# A nanobody against a SAF domain, substitution by substitution

An aspartate sits on a loop just past a helix, putting a negative charge at the edge of a largely nonpolar patch formed by that helix and the strand at the start of the chain. This is the site in question on our target, a SAF domain-containing protein from Actinoplanes lutulentus.

Target sequence: MVGVPVRLADPTALTLVRAGQRVDLLHPGDPGTAVASNALVLEVSGKGDPTTGGLLLALRPDEAERAVAAADQGFAILIRPG

Starting nanobody: QVQLVESGGGVVQAGGSLRLSCAASGSISNIFKVAWYRQAPGNVRRLVAAIILRNGATNYEDSVRGRFTISRDNAENTVSLQMNSLKPEDTAIYYCNVWQRINGVIRPNDSWGQGTQVTVSS

In silico complex, binder last:
């Protein structure tokens, strides 16, 4: 697993997610395609700088490569119930 | 632990060109991505261009695609942004950052440089 910080297109979603939850990470340009599925949220940062604030996710290596390639764009997430 | 210095900004007329440079020093290892960002007055810092060092893949904001080129020279601490066909809407402070793998996490450097001002007059 690789830790990757991701920024959300809608930063208000950060108030709805907390460490230990699971999320699907959706591609910024194609929300029907998941970049990562069932990713563990390691950390939530609410700083508000759009290039540094967001979620730290634990991703499989292949997911991490895709996420890092798009990481400067705003992602969408689906929060999975515990 | 990484210091970033941007250079190459200035004042140029619309249609002109500038070449920005990004120098990184300090604890620079396992760099996965280098990216350029810009911040216009009253706005947040937004991505302009990025390059993935493993395979050379590039990504550009739509408004600069075809006009800007990010490239890495043979010196691994130097990445450039060639900006052609400049428009007044390109006026901003331009920053670079690097993404490194440290202790199983790939993240951008926590500290930003001072940036380099680009001003495009009509």
């Amino acid at each position: 697993m690789v830790g990757v910080p991701v920024r959300l297109a809608d930063p208000t979603a950060l108030t709805l997610v907390r460490a230990g939850q699971r999320v699907d990470l959706l591609h910024p340009g194609d929300p029907g395609t998941a970049v990562a599925s069932n990713a563990l949220v390691l950390e939530v940062s609410g700083k508000g700088d759009p290039t540094t604030g967001g979620l730290l996710l634990a991703l499989r290596p292949d997911e991490a490569e895709r996420a890092v390639a798009a990481a400067d764009q705003g992602f969408a997430i689906l929060i999975r119930p515990g | 632990q990484v210091q970033l210095v941007e250079s190459g900004g200035g004042v140029v007329q619309a249609g002109g060109s500038l070449r920005l440079s990004c120098a990184a020093s300090g604890s620079i290892s396992n760099i996965f991505k280098v990216a350029w960002y810009r911040q216009a007055p009253g706005n947040v810092r937004r991505l302009v261009a990025a390059i993935i060092l493993r395979n050379g893949a590039t990504n550009y904001e739509d408004s600069v695609r075809g006009r800007f080129t990010i490239s890495r020279d043979n010196a691994e601490n130097t990445v450039s942004l060639q900006m052609n066909s400049l428009k007044p809407e390109d006026t901003a402070i331009y920053y670079c950052n690097v993404w490194q793998r440290i202790n199983g996490v790939i993240r951008p450097n926590d500290s930003w440089g001072q940036g380099t001002q680009v001003t495009v007059s009509s």

The structures are computed rather than measured, and so is every verdict on whether a change helps or hurts binding. Numbering is sequential along each chain, not by an antibody scheme.

In the starting model, the binder's Lys33, Tyr37 and Leu47 surround the target's Asp72. CDR2 meets the target helix at Glu65 and Ala69, while CDR3 runs along the strand from Val2 to Pro5 and also reaches the helix. Each trial is made on the best design so far, the parent, and compared with it.

## 1. A35V, R101K and I106M

The binder's Ala35, in CDR1, grazes target Asp72, and Arg101, in CDR3, grazes target Val2. Ile106 lies against the target's Val2 and Val68 and shares a backbone hydrogen bond with its Gly3. The predicted outcome of changing all three is a large loss of affinity.

No reliable pose emerges. Flexible methionine may fit between strand and helix less well than branched isoleucine, but the other substitutions could also be responsible.

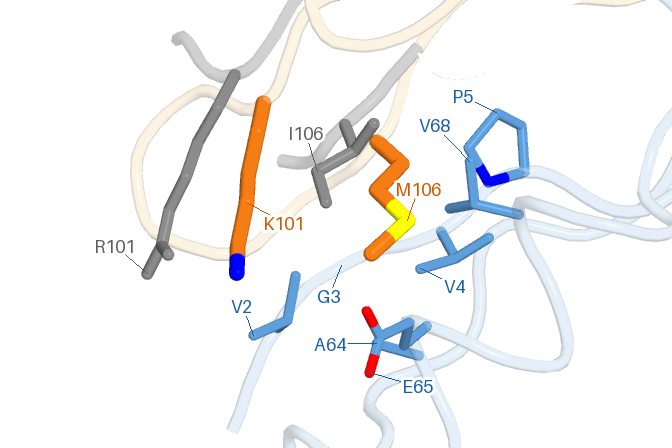
I106M and R101K overlaid on the parent's pose near target Val2, Gly3 and Val68, with old side chains gray, new ones orange and target residues blue. Here and below, any dashes link polar atoms that lie close in one sampled model; the text goes by what most predictions agree on, which may be fewer bonds.

## 2. I106V and R107P

Binder Ile106 spans the target's Val2 and Val68, and its CDR3 neighbour Arg107 rests on target Pro5. The I106V/R107P variant shows poorer predicted binding.

Its placement on the target is uncertain. Valine shortens the nonpolar reach, and proline removes a backbone NH and constrains the loop, so either could disturb the pairing with the strand.

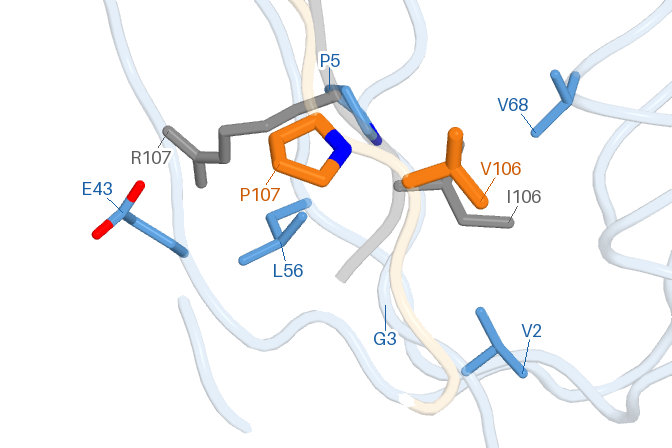
I106V and R107P overlaid on the parent's pose near target Val2, Gly3, Pro5 and Val68.

## 3. R101Y, I106S and P108I

In CDR3, Arg101 and Pro108 only brush the target's Val2 and Pro5, respectively, while Ile106 makes fuller contact. After these substitutions, the binder is predicted to hold the target more loosely than the parent does.

The model finds no convincing arrangement. Small, polar serine seems a poor partner for the target's valines, though its effect is not isolated.

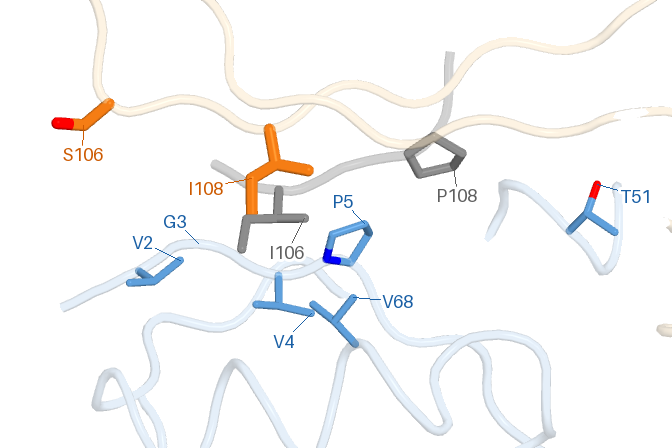
I106S and P108I overlaid on the parent's pose near target Val2, Pro5 and Val68.

## 4. N59S

Binder Asn59, in CDR2, makes only glancing contact with target Gln73. For N59S, the predicted outcome is a loss of affinity.

The complex can no longer be modelled with confidence, which so marginal a contact does not explain.

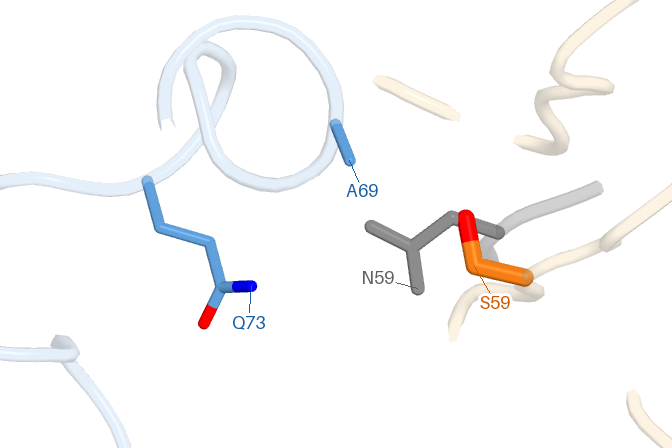
N59S, with target Ala69 and Gln73.

## 5. R54K, W99R and V105H

Arg54, in CDR2, forms a salt bridge with target Glu65. In CDR3, Trp99 leans on target Ala71 and Val105 covers target Gly3. The triple variant shows much poorer computed binding.

There is no dependable pose to inspect. Lysine keeps the charge at 54, so I would look first at the polar groups replacing nonpolar contacts at 99 and 105, but that is an inference.

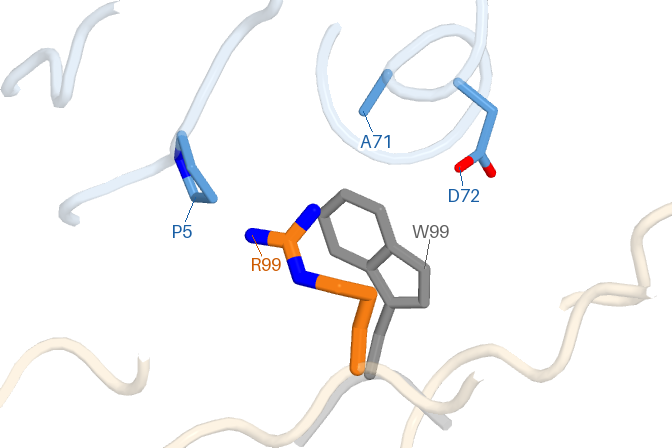
W99R overlaid on the parent's pose near target Pro5, Ala71 and Asp72.

## 6. G104N and P108Y

Binder Gly104 hydrogen bonds to target Gly3, backbone to backbone, and Pro108 just reaches target Pro5. With G104N and P108Y, the predicted grip on the target is far looser than the parent's.

The binder finds no settled position. Both substitutions add bulk and alter backbone preferences, so either might reshape CDR3.

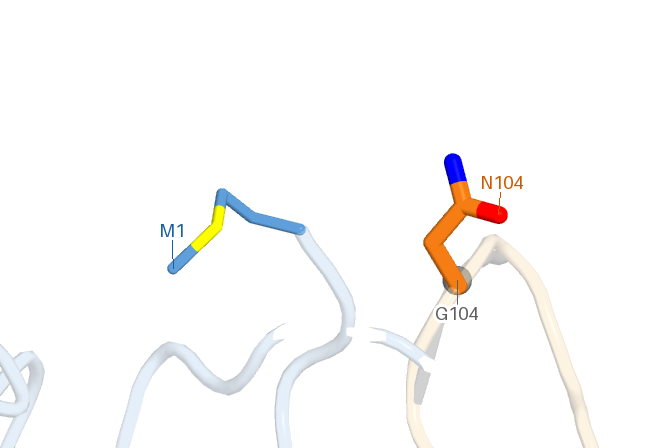
G104N, with target Met1.

## 7. K33E

Lys33, in CDR1, forms a salt bridge with target Asp72, lies against target Val68 and hydrogen bonds to that valine's backbone. K33E gives a large predicted loss of affinity.

No credible pose remains, and here a single substitution is responsible. Glutamate would put negative charge beside Asp72 and cannot donate the lysine's hydrogen bond, which probably accounts for the damage.

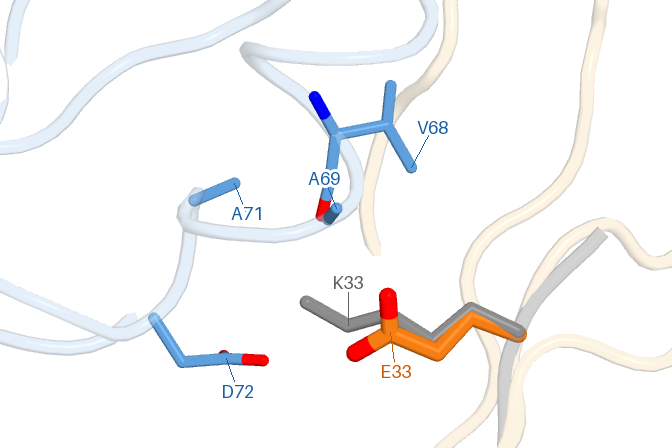
K33E overlaid on the parent's pose near target Val68 and Asp72.

## 8. I52L

Binder Ile52, in CDR2, sits against Ala69 on the target helix. The I52L variant shows better predicted binding and becomes the parent.

Leu52 touches the same alanine, so the contacts alone do not explain the gain. Leucine branches one carbon farther from the backbone, which may let it settle more comfortably over the small methyl group.

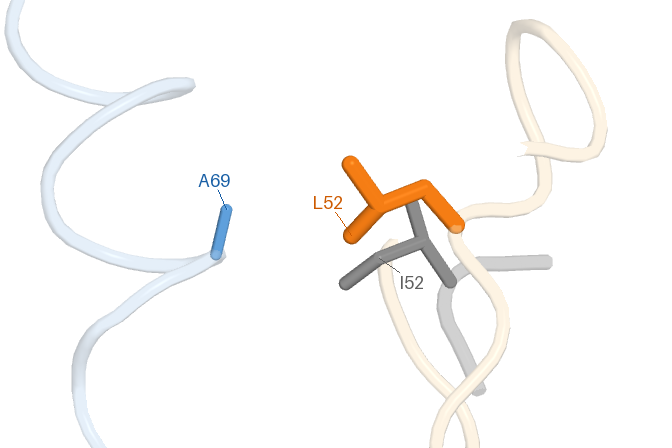
I52L, with target Ala69.

## 9. V105N

Binder Val105 lies over Gly3 in the target strand. After V105N, the binder is expected to hold on more loosely than the parent.

Asn105 still contacts Gly3. A glycine leaves a flat patch of strand exposed, and a polar amide is probably a worse cover for it than a branched hydrocarbon.

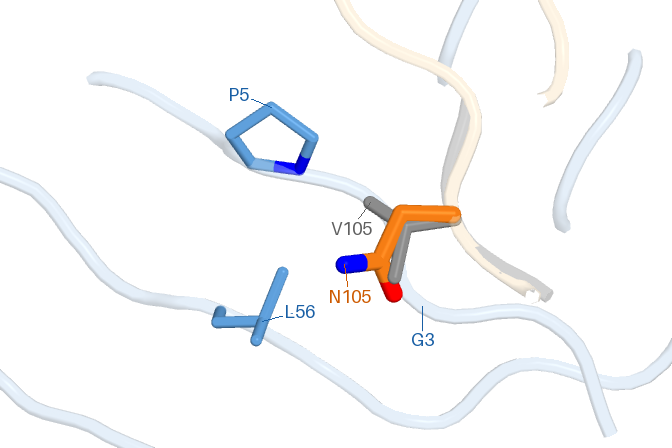
V105N, with target Gly3, Pro5 and Leu56.

## 10. R107T

Binder Arg107 rests against the ring of target Pro5. The computed result of R107T is a loss of affinity.

Thr107 keeps that contact. Arginine's long aliphatic stem may cover the ring better, although the loss of its charge could also matter.

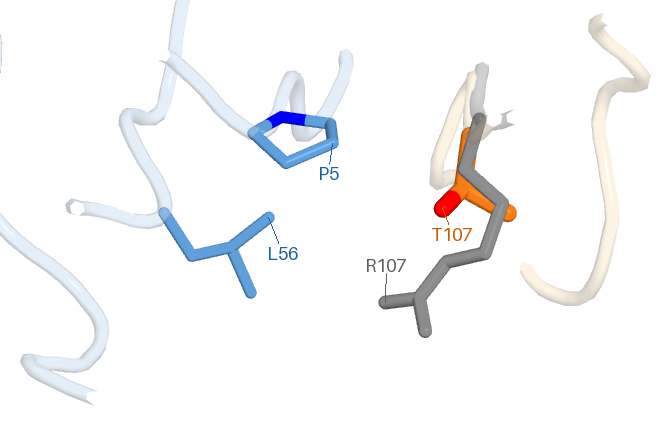
R107T, with target Pro5 and Leu56.

## 11. K33V and R101V

Binder Lys33 engages the target's Val68 and Asp72, whereas Arg101 hardly reaches target Val2. The variant with valine at both positions shows far weaker predicted binding.

Its pose is unresolved. Valine can supply neither the salt bridge nor the side-chain hydrogen bond of Lys33. That fits trial 7, though R101V may contribute.

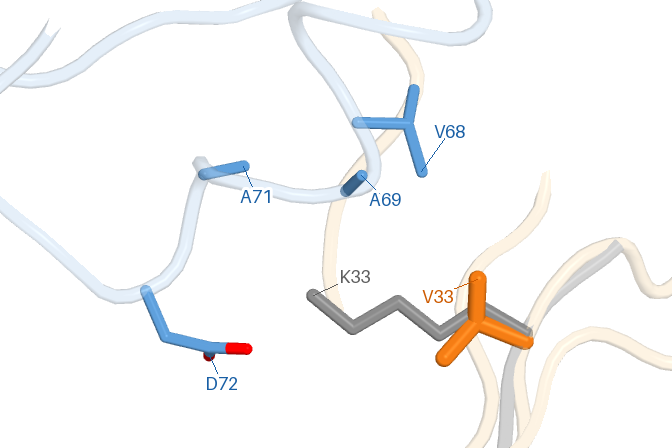
K33V overlaid on the parent's pose near target Val68 and Asp72.

## 12. V105G and P108L

Binder Val105 covers target Gly3, and Pro108 skims target Pro5. After V105G and P108L, the modelled hold on the target is much looser than the parent's.

The prediction offers no trustworthy complex. Glycine removes the cover over the strand, and both substitutions could make CDR3 floppier.

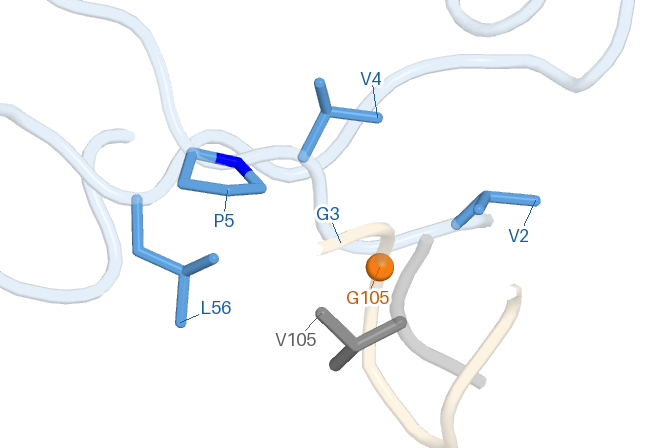
V105G overlaid on the parent's pose near target Gly3, Pro5 and Leu56.

## 13. Q100L and G104S

In CDR3, Gln100 has no persistent contact with the target, and Gly104 bonds through its backbone to target Gly3. The predicted outcome for this pair is a gain of affinity, and both are carried forward.

Leu100 makes no lasting contact either, and Ser104 keeps the backbone bond. What is new is that binder Trp99 now reaches target Pro5. The pair may shift or steady the loop, but this trial cannot divide the credit.

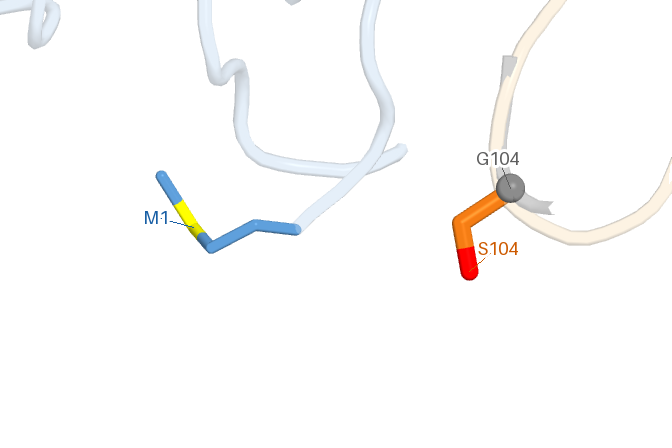
G104S, with target Met1.

## 14. F32R, N55S and V105I

Phe32, in CDR1, lies against the target's Glu65 and Val68. Asn55, in CDR2, grazes Glu65, and Val105 covers target Gly3. This variant shows better computed binding and becomes the parent.

Arg32 has no stable target contact, Ser55 still grazes Glu65, and Ile105 stays over Gly3. Binder Arg54 loses its salt bridge with Glu65, so the gain comes despite lost contacts. Isoleucine's extra carbon may cover the strand better, consistent with trial 9, but none of these substitutions is tested alone.

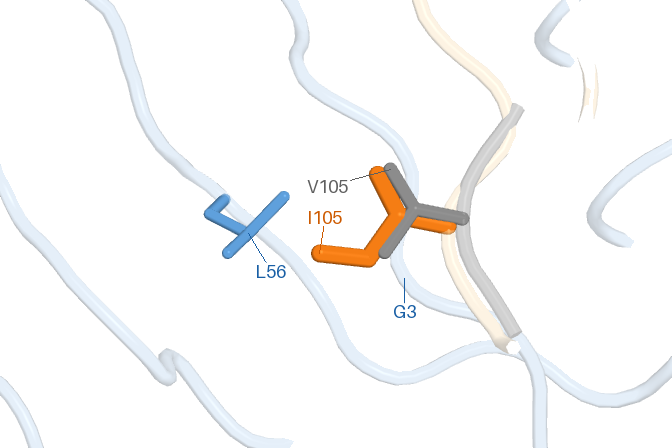
V105I, with target Gly3 and Leu56.

## 15. K33D and R101W

Binder Lys33 still pairs with target Asp72 and bonds to the backbone of target Val68, while Arg101 remains at the fringe of target Val2. With K33D and R101W, the binder is predicted to hold on far more loosely than the parent.

It cannot be placed reliably. Aspartate probably repeats the charge conflict of trial 7, though the bulky tryptophan may add trouble of its own.

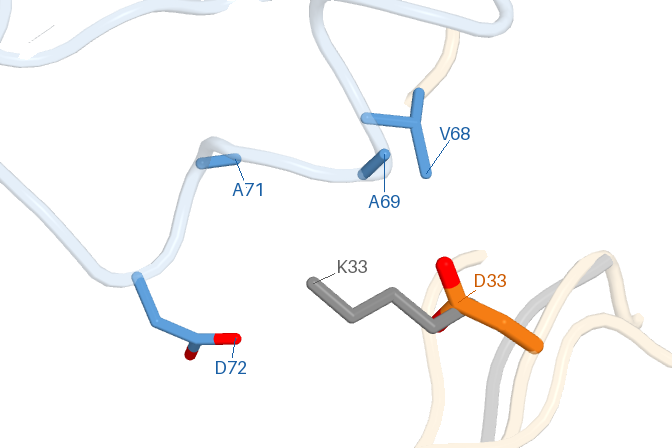
K33D overlaid on the parent's pose near target Val68 and Asp72.

## 16. S104G

Binder Ser104 shares a backbone hydrogen bond with target Gly3. For the return to glycine, the predicted outcome is a large loss of affinity.

No well-defined pose survives, so serine matters in this parent. Glycine made the same bond in earlier designs, which suggests that serine acts by restraining the loop, and that the need for it depends on the surrounding sequence.

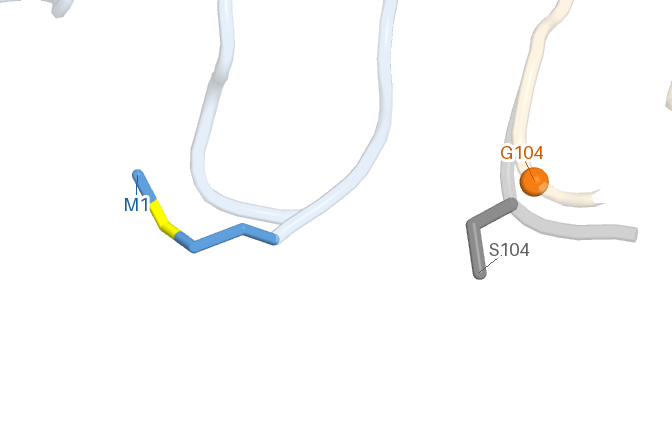
S104G, with target Met1.

## 17. S104L and I106T

The backbones of binder Ser104 and Ile106 both bond to target Gly3, and Ile106 also meets the target's Val2 and Val68. The S104L/I106T variant shows much poorer predicted binding.

The binding geometry is left uncertain. Leucine may be too bulky at 104, and threonine brings a hydroxyl to a nonpolar spot; the two effects cannot be separated.

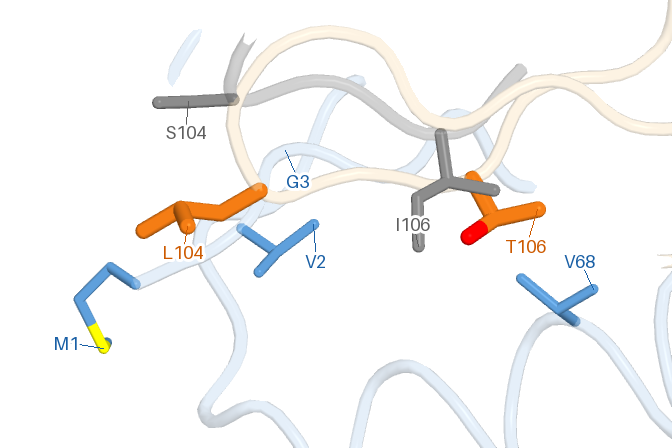
I106T and S104L overlaid on the parent's pose near target Met1, Val2, Gly3 and Val68.

## 18. R32V, L100Q and S104G

Binder Arg32 and Leu100 have no regular target partners, and Ser104 bonds to the backbone of target Gly3. After these substitutions, the expected hold on the target is looser than the parent's.

Val32 brushes target Val68, Gln100 stays out of steady contact, and Gly104 keeps the backbone bond. Binder Arg54 regains its salt bridge with target Glu65, but Trp99 loses the target's Pro5 and Val68. This mirrors trial 13 and suggests that positions 100 and 104 help seat the tryptophan. The loss is milder than with S104G alone, so glycine's cost depends on context.

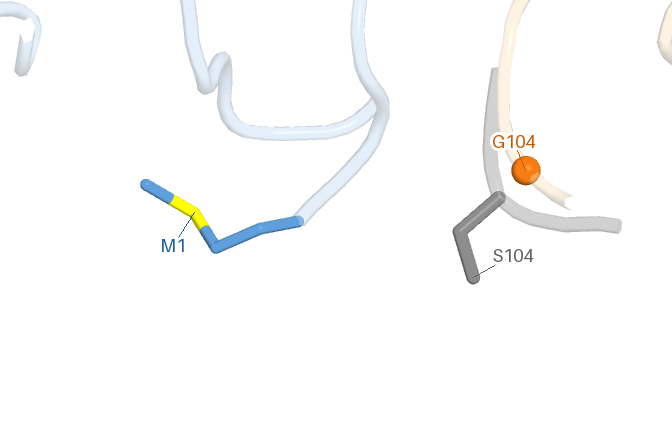
S104G, with target Met1.

## The best design

The best design is the one from trial 14, carrying F32R, I52L, N55S, Q100L, G104S and V105I. Its predicted binding is far better than that of the starting nanobody, and its modelled interface is moderately confident.

Final sequence: QVQLVESGGGVVQAGGSLRLSCAASGSISNIRKVAWYRQAPGNVRRLVAAILLRSGATNYEDSVRGRFTISRDNAENTVSLQMNSLKPEDTAIYYCNVWLRINSIIRPNDSWGQGTQVTVSS

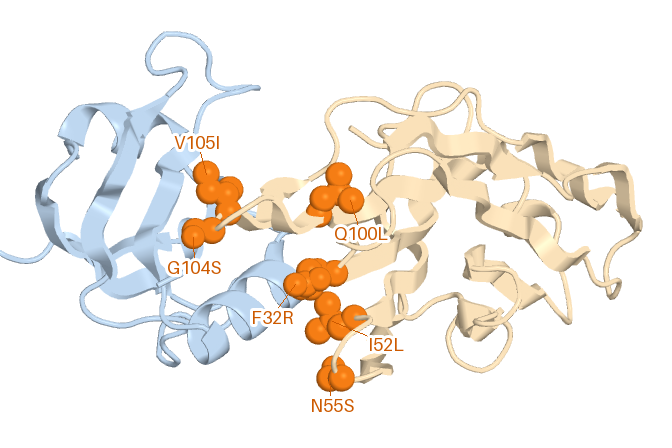
The whole final complex, target pale blue and binder pale orange, with side chains that differ from the start shown as orange spheres.

## What this target wants

At the target's Asp72, the predictions favor lysine at binder position 33, supplying a positive charge and a hydrogen bond to the backbone of target Val68. Binder Tyr37, which hydrogen bonds to the aspartate, and Leu47 complete that pocket, though neither is varied here.

On the helix, they favor nonpolar side chains: leucine at 52 over target Ala69, and tryptophan at 99 spanning the target's Val68 and Ala71 and reaching Pro5. The salt bridge to target Glu65 appears dispensable.

Along the strand, they favor a CDR3 whose backbone pairs with target Gly3 at positions 104 and 106. That means serine at 104, a branched nonpolar residue at 105, isoleucine at 106 against the target's Val2 and Val68, and arginine at 107 over its Pro5.

The predictions argue against an acidic residue at 33, a polar one at 105, threonine at 107, serine at 59 and a return to glycine at 104. Every variant altering Arg101, Ile106 or Pro108 also fares worse, but always alongside other substitutions, so those positions call for caution rather than a firm rule.